# Nanobody edits against an ArsR family regulator

The target is an ArsR family transcriptional regulator from unclassified Hahella; the sequence may be one domain of it.

Target sequence: MDTEQEEEVKIIARQIFEYLQSHPSAADSLQGVMRWWLAGEAVSSRERVLRALESLVREGVVGRRSISDGGVIFYSLEKL

Starting nanobody, numbered straight along the chain: EVQLVESGGGLVQAGGSLRLSCVASGIDVEISLIAWYRQPPGNERDWVATIISDFINYADSVKGRFTVSRDNAKNTLYLQMNSLEPEDTATYYCWDFFNSIWGQGTLVTVSS

Predicted starting complex, target first:
Amino acid sequence: MDTEQEEEVKIIARQIFEYLQSHPSAADSLQGVMRWWLAGEAVSSRERVLRALESLVREGVVGRRSISDGGVIFYSLEKL
Amino acid sequence: EVQLVESGGGLVQAGGSLRLSCVASGIDVEISLIAWYRQPPGNERDWVATIISDFINYADSVKGRFTVSRDNAKNTLYLQMNSLEPEDTATYYCWDFFNSIWGQGTLVTVSS
Repeated sequence: MDTEQEEEVKIIARQIFEYLQSHPSAADSLQGVMRWWLAGEAVSSRERVLRALESLVREGVVGRRSISDGGVIFYSLEKL
Repeated sequence: EVQLVESGGGLVQAGGSLRLSCVASGIDVEISLIAWYRQPPGNERDWVATIISDFINYADSVKGRFTVSRDNAKNTLYLQMNSLEPEDTATYYCWDFFNSIWGQGTLVTVSS
């Protein structure tokens, strides 16, 4: 809840940001982000990864898009 | 120690222009995630724009009127604000996302 959780969410957000800098065409669901963008780094809960993604959405770094089956895709806004 | 210092705010007539500066120390703006935010009187801080490598993303409300640029030699970000409207009246802040550091802010007042 407090500073420790916020620090973990920021660490995850940095990992996502760094991944997107080297993969500007990346786009995937939450599960894909956890599996592929954070591979080898993942001692992270689904909830904390989602919070990290949403903070990057608020910062204008990550886009989010709904798809026809109700899923959500996160993608780098560098692609426009 | 990380520090962000905004400047360039002031009183300007509607339709006018103003350029804000954000001077950073303790970090390198070229490789940082820094954004411009603004807080209208009595409201929460709203995202304005973020610079990412060679790309800049803007809030819809400022697209076409505001431009962000970066001077790496001066470790400084700029916000060029054109076609200002009274609704742009706010305190403007830099935000270092990863270090969770706000600048002090610079007040922009747009009169009609």

Nothing here was measured in a lab: the structures are computed, and each effect on binding was called from a structure prediction model's own score for the interface.

## CDR3: F97, F98 and S100

The first mutant was F97W + F98E. Carrying these edits, the binder was predicted to form a far weaker interaction with the target than the parent did, so the parent stayed. In the parent, the F97 side chain lay against the target's K10, A13, S55, L56 and E59, while its backbone hydrogen-bonded to K10. F98 sat beside it, against target A13, R14 and F17. The model could not place the mutant reliably, so there were no new contacts to compare. A charged glutamate probably suits the greasy F17 poorly, but the pair doesn't show which edit did the harm.

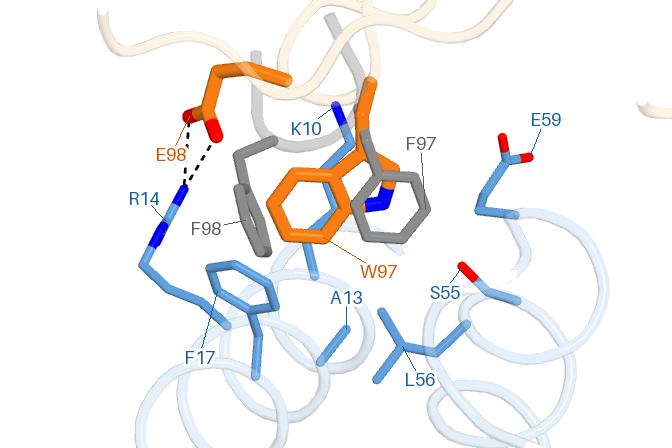
Close-up of F97W + F98E, with the old side chains in gray, the new ones in orange and target residues K10, A13, R14, F17, S55, L56 and E59 in blue. Each close-up shows one of several predicted models, with close polar atoms joined by dashes; the text counts only contacts that most of the models share.

Next came F98L + S100Q. The effect on binding, judged against the parent, was a large predicted reduction, and the edits were dropped. F98 filled the same spot against target A13, R14 and F17, and S100, further along CDR3, hydrogen-bonded to target K10. Neither replacement got a trustworthy position. Leucine is still greasy but lacks an aromatic ring, which may matter next to F17. Glutamine is polar like serine but longer. The two effects can't be separated.

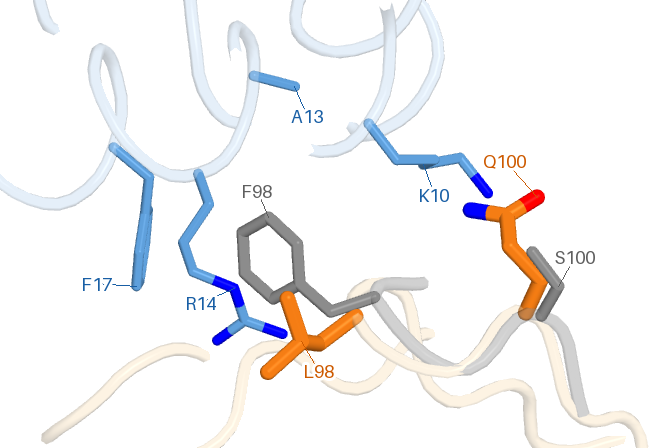
Close-up of F98L + S100Q, laid onto the parent's pose, with target residues K10, A13, R14 and F17.

## The end of CDR2, and F97 again

Y58A changed a single residue at the end of CDR2. Binding to the target was predicted to be improved, and this mutant became the new parent. Y58 had no lasting contact with the target, and neither did the alanine. The differences were nearby: binder F55 moved from target E78 to K79, and N57 gained a hydrogen bond to the backbone of E78 and rested against that residue. Y37 and F97 each lost a contact, with target E59 and L56 respectively. The smaller side chain may have let CDR2 settle differently, though the contacts alone don't explain the gain.

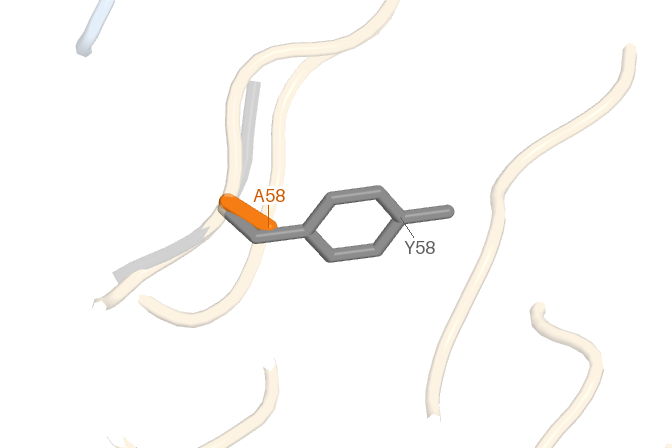
Close-up of Y58A, with no target residue near enough to be drawn.

D54S + F97W was built on that parent. Carrying both edits, the binder was predicted to interact far more weakly than the parent, which was kept. D54, in CDR2, had no lasting target contact to lose. F97 still lay against target K10, A13, S55 and E59, with its backbone hydrogen bond to K10. The mutant's pose was too uncertain to read. Tryptophan is also aromatic but larger, and may be too big for this spot; with D54S alongside, that remains a suspicion.

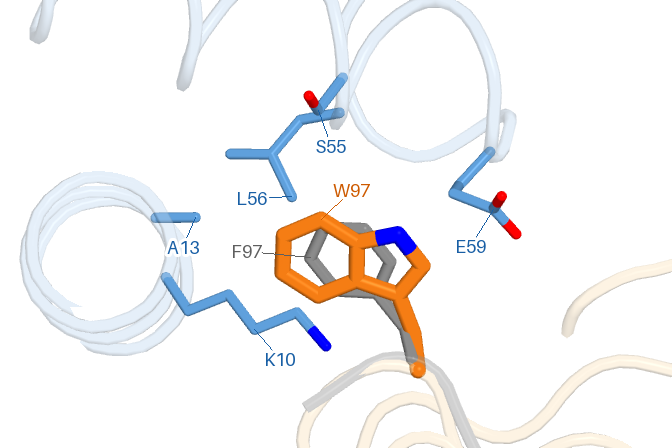
Close-up of F97W, with target residues K10, A13, S55, L56 and E59.

## CDR1 at S32

S32A swapped a small polar residue in CDR1 for a small nonpolar one. Its effect on binding, judged against the parent, was predicted to be neutral, and the parent was left unchanged. S32 only grazed target F17, and the alanine made no lasting contact at all. With so little at stake in the first place, losing the hydroxyl probably cost nothing that mattered.

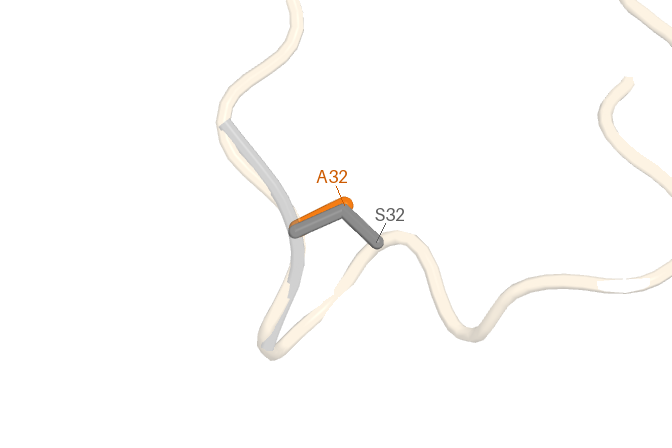
Close-up of S32A, with no target residue near enough to be drawn.

## CDR3 and the tip of CDR2

F97V tested position 97 by itself. Binding to the target was predicted to be badly impaired, and the edit was not kept. Where the phenylalanine had touched target K10, A13, S55 and E59 and hydrogen-bonded to K10 through its backbone, the valine kept only the contact with E59. Binder N57 also lost its hydrogen bond to the backbone of E78. Valine is greasy too, but smaller and without a ring, so it probably left much of this site unfilled.

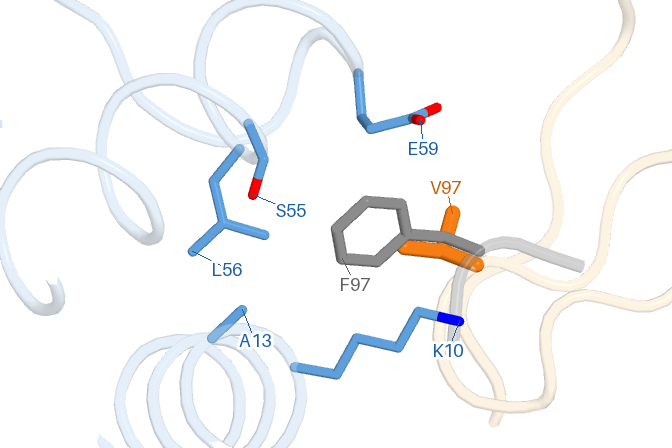
Close-up of F97V, with target residues K10, A13, S55, L56 and E59.

F55L + S100N joined an edit in CDR2 to one in CDR3. Carrying them, the binder was predicted to form a far weaker interaction than the parent's, and the parent stood. F55 had rested against target L77 and K79, while S100 hydrogen-bonded to K10. The model gave no dependable position for either new residue. Leucine is smaller than phenylalanine and not aromatic, which may have thinned the contact at 55, but the asparagine could equally be to blame.

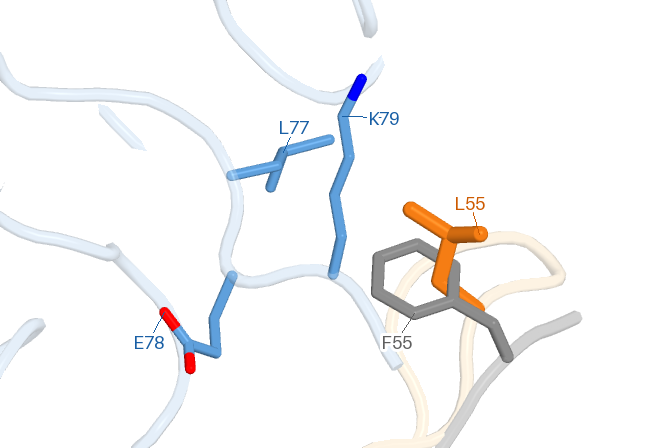
Close-up of F55L, with target residues L77, E78 and K79.

F98E then appeared without a partner. Its effect on binding, judged against the parent, was a large predicted reduction, so phenylalanine stayed at 98. It had been lying against target A13, R14 and F17, and the glutamate could not be placed with any certainty. Opposite charge might have been expected to help beside R14, but it evidently didn't make up for the loss. The likelier reading is that this site needs a greasy side chain against A13 and F17. It also shows that F98E was enough by itself to spoil the first mutant, whatever F97W added.

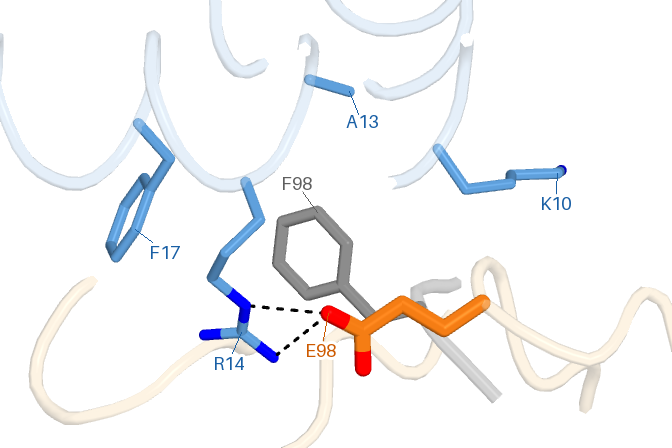
Close-up of F98E, with target residues K10, A13, R14 and F17.

## CDR2 at position 52

D28T + I52V paired an edit in CDR1 with one in CDR2. Binding to the target was predicted to be improved, and both edits went into the new parent. Position 28 had no lasting target contact before or after. At 52, isoleucine had touched target V61, while the slightly smaller valine lay against F17. Elsewhere, binder L33 gained contact with target E59, and F55 moved from K79 back to E78. N57 lost both its contact with E78 and its hydrogen bond to that residue's backbone. Valine remains greasy, so it plausibly suits F17, but the gain belongs to the pair.

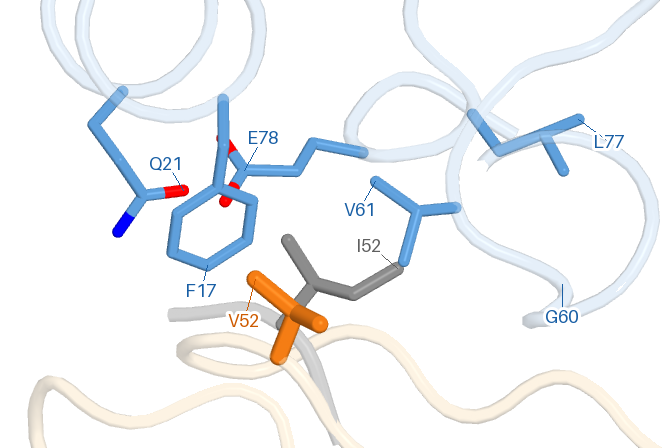
Close-up of I52V, with target residues F17, Q21, G60, V61, L77 and E78.

S53G + F97W brought tryptophan back to 97, this time with a CDR2 edit. Carrying the pair, the binder was predicted to interact far more weakly than the parent, which remained in place. S53 had only a marginal contact with target E78. F97 had its usual place against K10, A13, S55 and E59, plus the backbone hydrogen bond to K10. No reliable pose came out. Tryptophan's extra bulk is again a fair suspect, though glycine's added flexibility in CDR2 can't be ruled out.

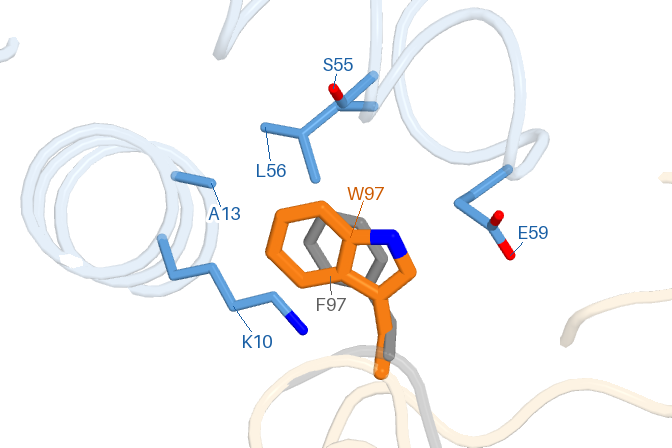
Close-up of F97W, with target residues K10, A13, S55, L56 and E59.

I34M + V52H revisited position 52 together with a CDR1 residue. The effect on binding, judged against the parent, was a predicted improvement, and both edits were carried forward. I34 and its methionine replacement had no lasting target contact. Histidine at 52 kept the valine's place against target F17. Binder F55 gained contact with target V61, and F98 with K10. Histidine's aromatic ring may pair well with F17, but I34M was not tested separately.

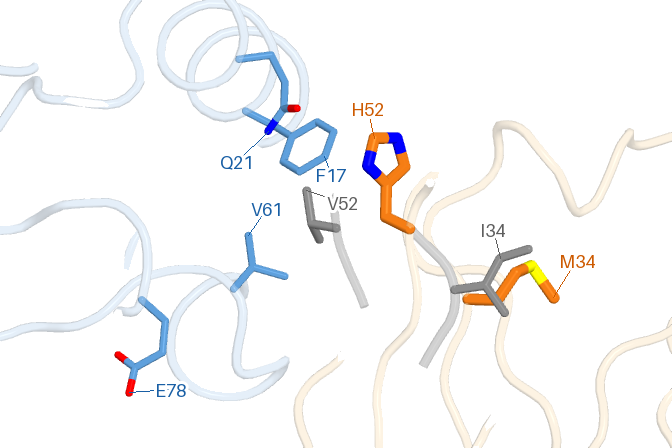
Close-up of I34M + V52H, with target residues F17, Q21, V61 and E78.

## N57 and the CDR1 residue L33

N57S was a single edit in CDR2. Binding to the target was predicted to be preserved, with no real difference from the parent, which was retained. N57's side chain hydrogen-bonded to the backbone of target G60 and also touched L80. Serine, smaller but still polar, kept the hydrogen bond and lost the L80 contact. That bond may be the more useful part of what N57 does.

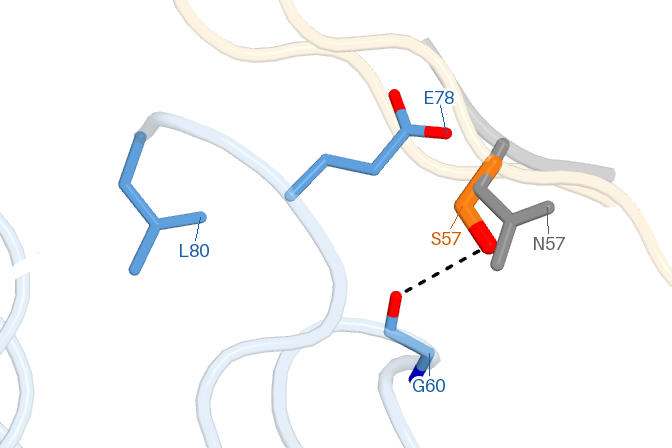
Close-up of N57S, with target residues G60, E78 and L80.

L33K + A35G changed two CDR1 residues. Carrying them, the binder was predicted to form a far weaker interaction than the parent, so neither edit was kept. L33 lay against target F17 and V61, both greasy, while A35 came only marginally near E59. The model had no confidence in where the mutant sat. Putting a charged lysine where leucine met two greasy residues is the likelier problem, but A35G was never tested without it.

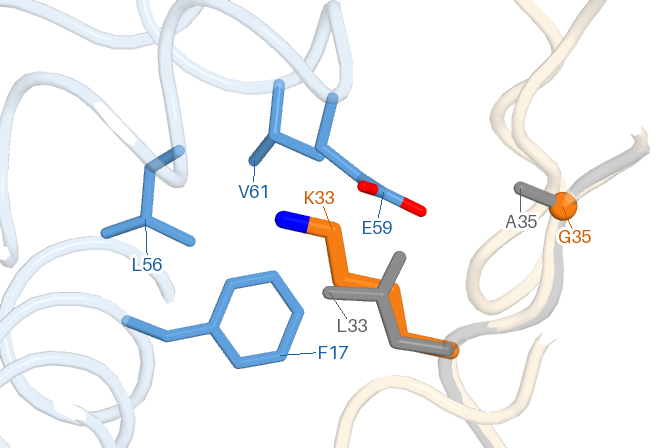
Close-up of L33K + A35G, laid onto the parent's pose, with target residues F17, L56, E59 and V61.

L33F + F98Y made two milder changes, one in CDR1 and one in CDR3. The effect on binding, judged against the parent, was a large predicted reduction, and the parent was kept. L33 had been against target F17 and V61, and F98 against K10, A13, R14 and F17. Neither new residue had a dependable position. Phenylalanine is bulkier than leucine, and tyrosine adds a polar hydroxyl to phenylalanine; either could have upset a close fit, and the contacts can't say which.

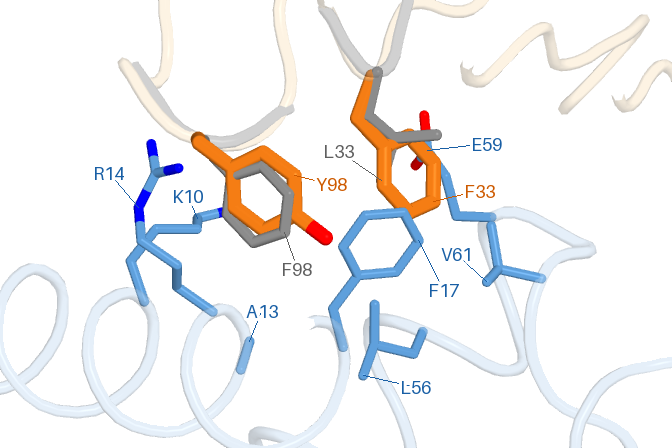
Close-up of L33F + F98Y, laid onto the parent's pose, with target residues K10, A13, R14, F17, L56, E59 and V61.

## CDR3 and CDR2 together

I56L + F98V followed. Binding to the target was predicted to be severely impaired, and the parent held. I56, in CDR2, had only a slight contact with target L80, and leucine is a close relative of isoleucine. F98 was much more involved, touching K10, A13, R14 and F17. The pose was too uncertain to compare, but swapping the ring for a small valine looks like the more serious loss.

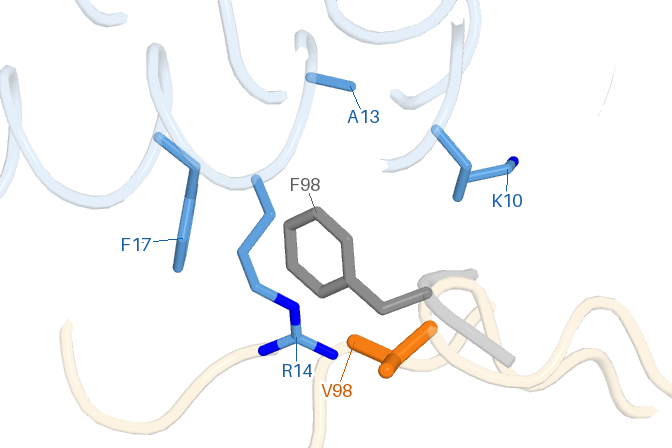
Close-up of F98V, laid onto the parent's pose, with target residues K10, A13, R14 and F17.

N57G + F97H was predicted to give an interaction weaker than the parent's, a plain drop rather than a large one, and the parent stayed. Glycine, with no side chain to offer, lost the hydrogen bond to the backbone of target G60 and the contact with L80. Histidine kept the backbone hydrogen bond to K10 and the contacts with S55, L56 and E59, and added a hydrogen bond to E59. It lost the side chain's contacts with K10 and A13. Histidine is more polar than phenylalanine, which may suit A13 less well, but both edits removed contacts and either could account for the drop.

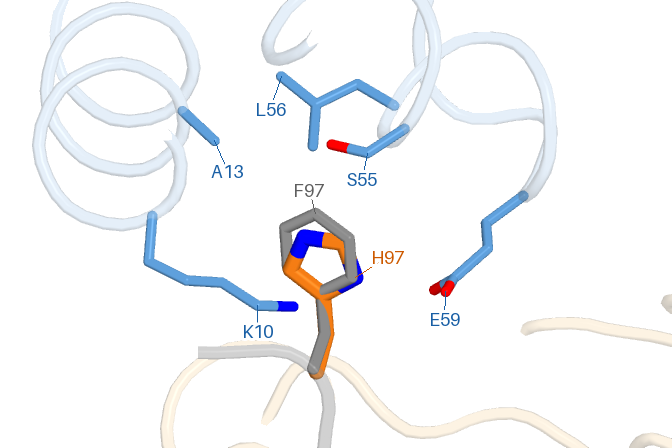
Close-up of F97H, with target residues K10, A13, S55, L56 and E59.

F55D + N57T put two edits in CDR2. The effect on binding, judged against the parent, was a large predicted reduction, and the parent was not replaced. F55 had rested against target V61 and L80; the aspartate sat against E78 instead. Threonine kept the hydrogen bond to the backbone of G60. Two small gains, H52 against V61 and a hydrogen bond from S53 to Q21, did not compensate. Aspartate and E78 are both negatively charged, so repulsion is a reasonable suspicion, though N57T was not tested separately.

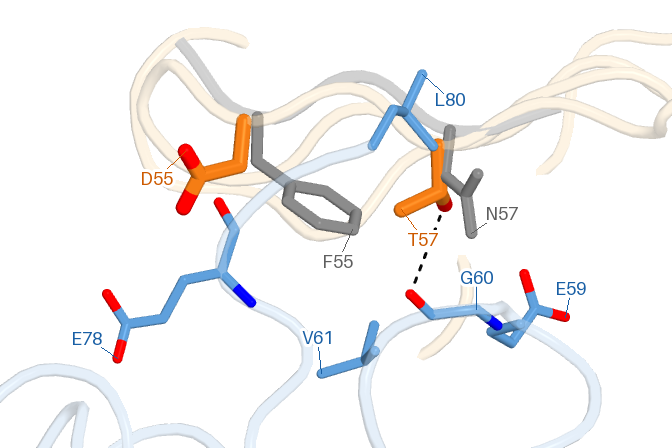
Close-up of F55D + N57T, with target residues E59, G60, V61, E78 and L80.

## The best design and what this target wants

The overall best was the parent that emerged from I34M + V52H. It differs from the start by D28T, I34M, I52H and Y58A, and its binding was predicted to be far better than the start's.

Best design: EVQLVESGGGLVQAGGSLRLSCVASGITVEISLMAWYRQPPGNERDWVATIHSDFINAADSVKGRFTVSRDNAKNTLYLQMNSLEPEDTATYYCWDFFNSIWGQGTLVTVSS

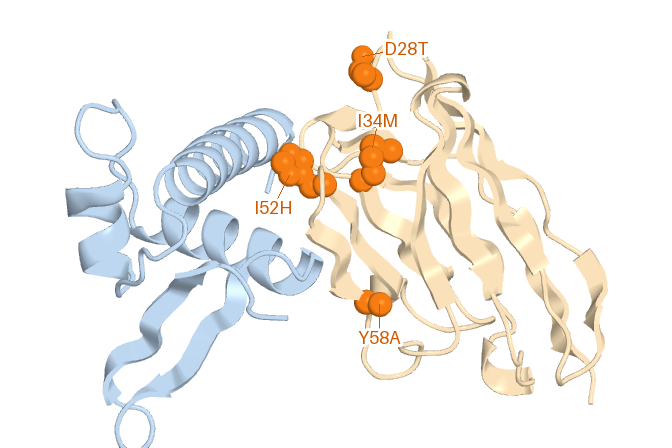
The whole final complex, with the target in pale blue, the binder in pale orange and the side chains that differ from the start as orange spheres.

The predictions favor a greasy, aromatic centre in CDR3. Phenylalanine is the best choice tried at 97, set among target K10, A13, S55, L56 and E59: valine alone was much worse, and tryptophan and histidine fell short in combinations. Phenylalanine is also favored at 98, against A13, R14 and F17. Glutamate failed there on its own, while leucine, tyrosine and valine did so only with partners.

Around that centre, leucine at 33 is favored against F17 and V61, with lysine and phenylalanine both doing badly in pairs. Phenylalanine at 55 suits the loops around V61 and L80; leucine and aspartate fared poorly, again in pairs. Position 52 tolerates change, and valine and then histidine against F17 came with gains. Position 57 seems to want a small polar side chain that can hydrogen-bond to the backbone of G60, as asparagine and serine do.

Y37, W47, T50 and W95 all hydrogen-bond to E59 or its backbone. They were never varied, so keeping them is the cautious choice. S100 is less clear: both its edits came in poor pairs, yet its bond to K10 is absent from the best design's predicted contacts.

What the predictions advise against is charge at 33 or 98, and shrinking the ring at 97. Trimming residues that don't touch the target, as Y58A did, can be worth trying.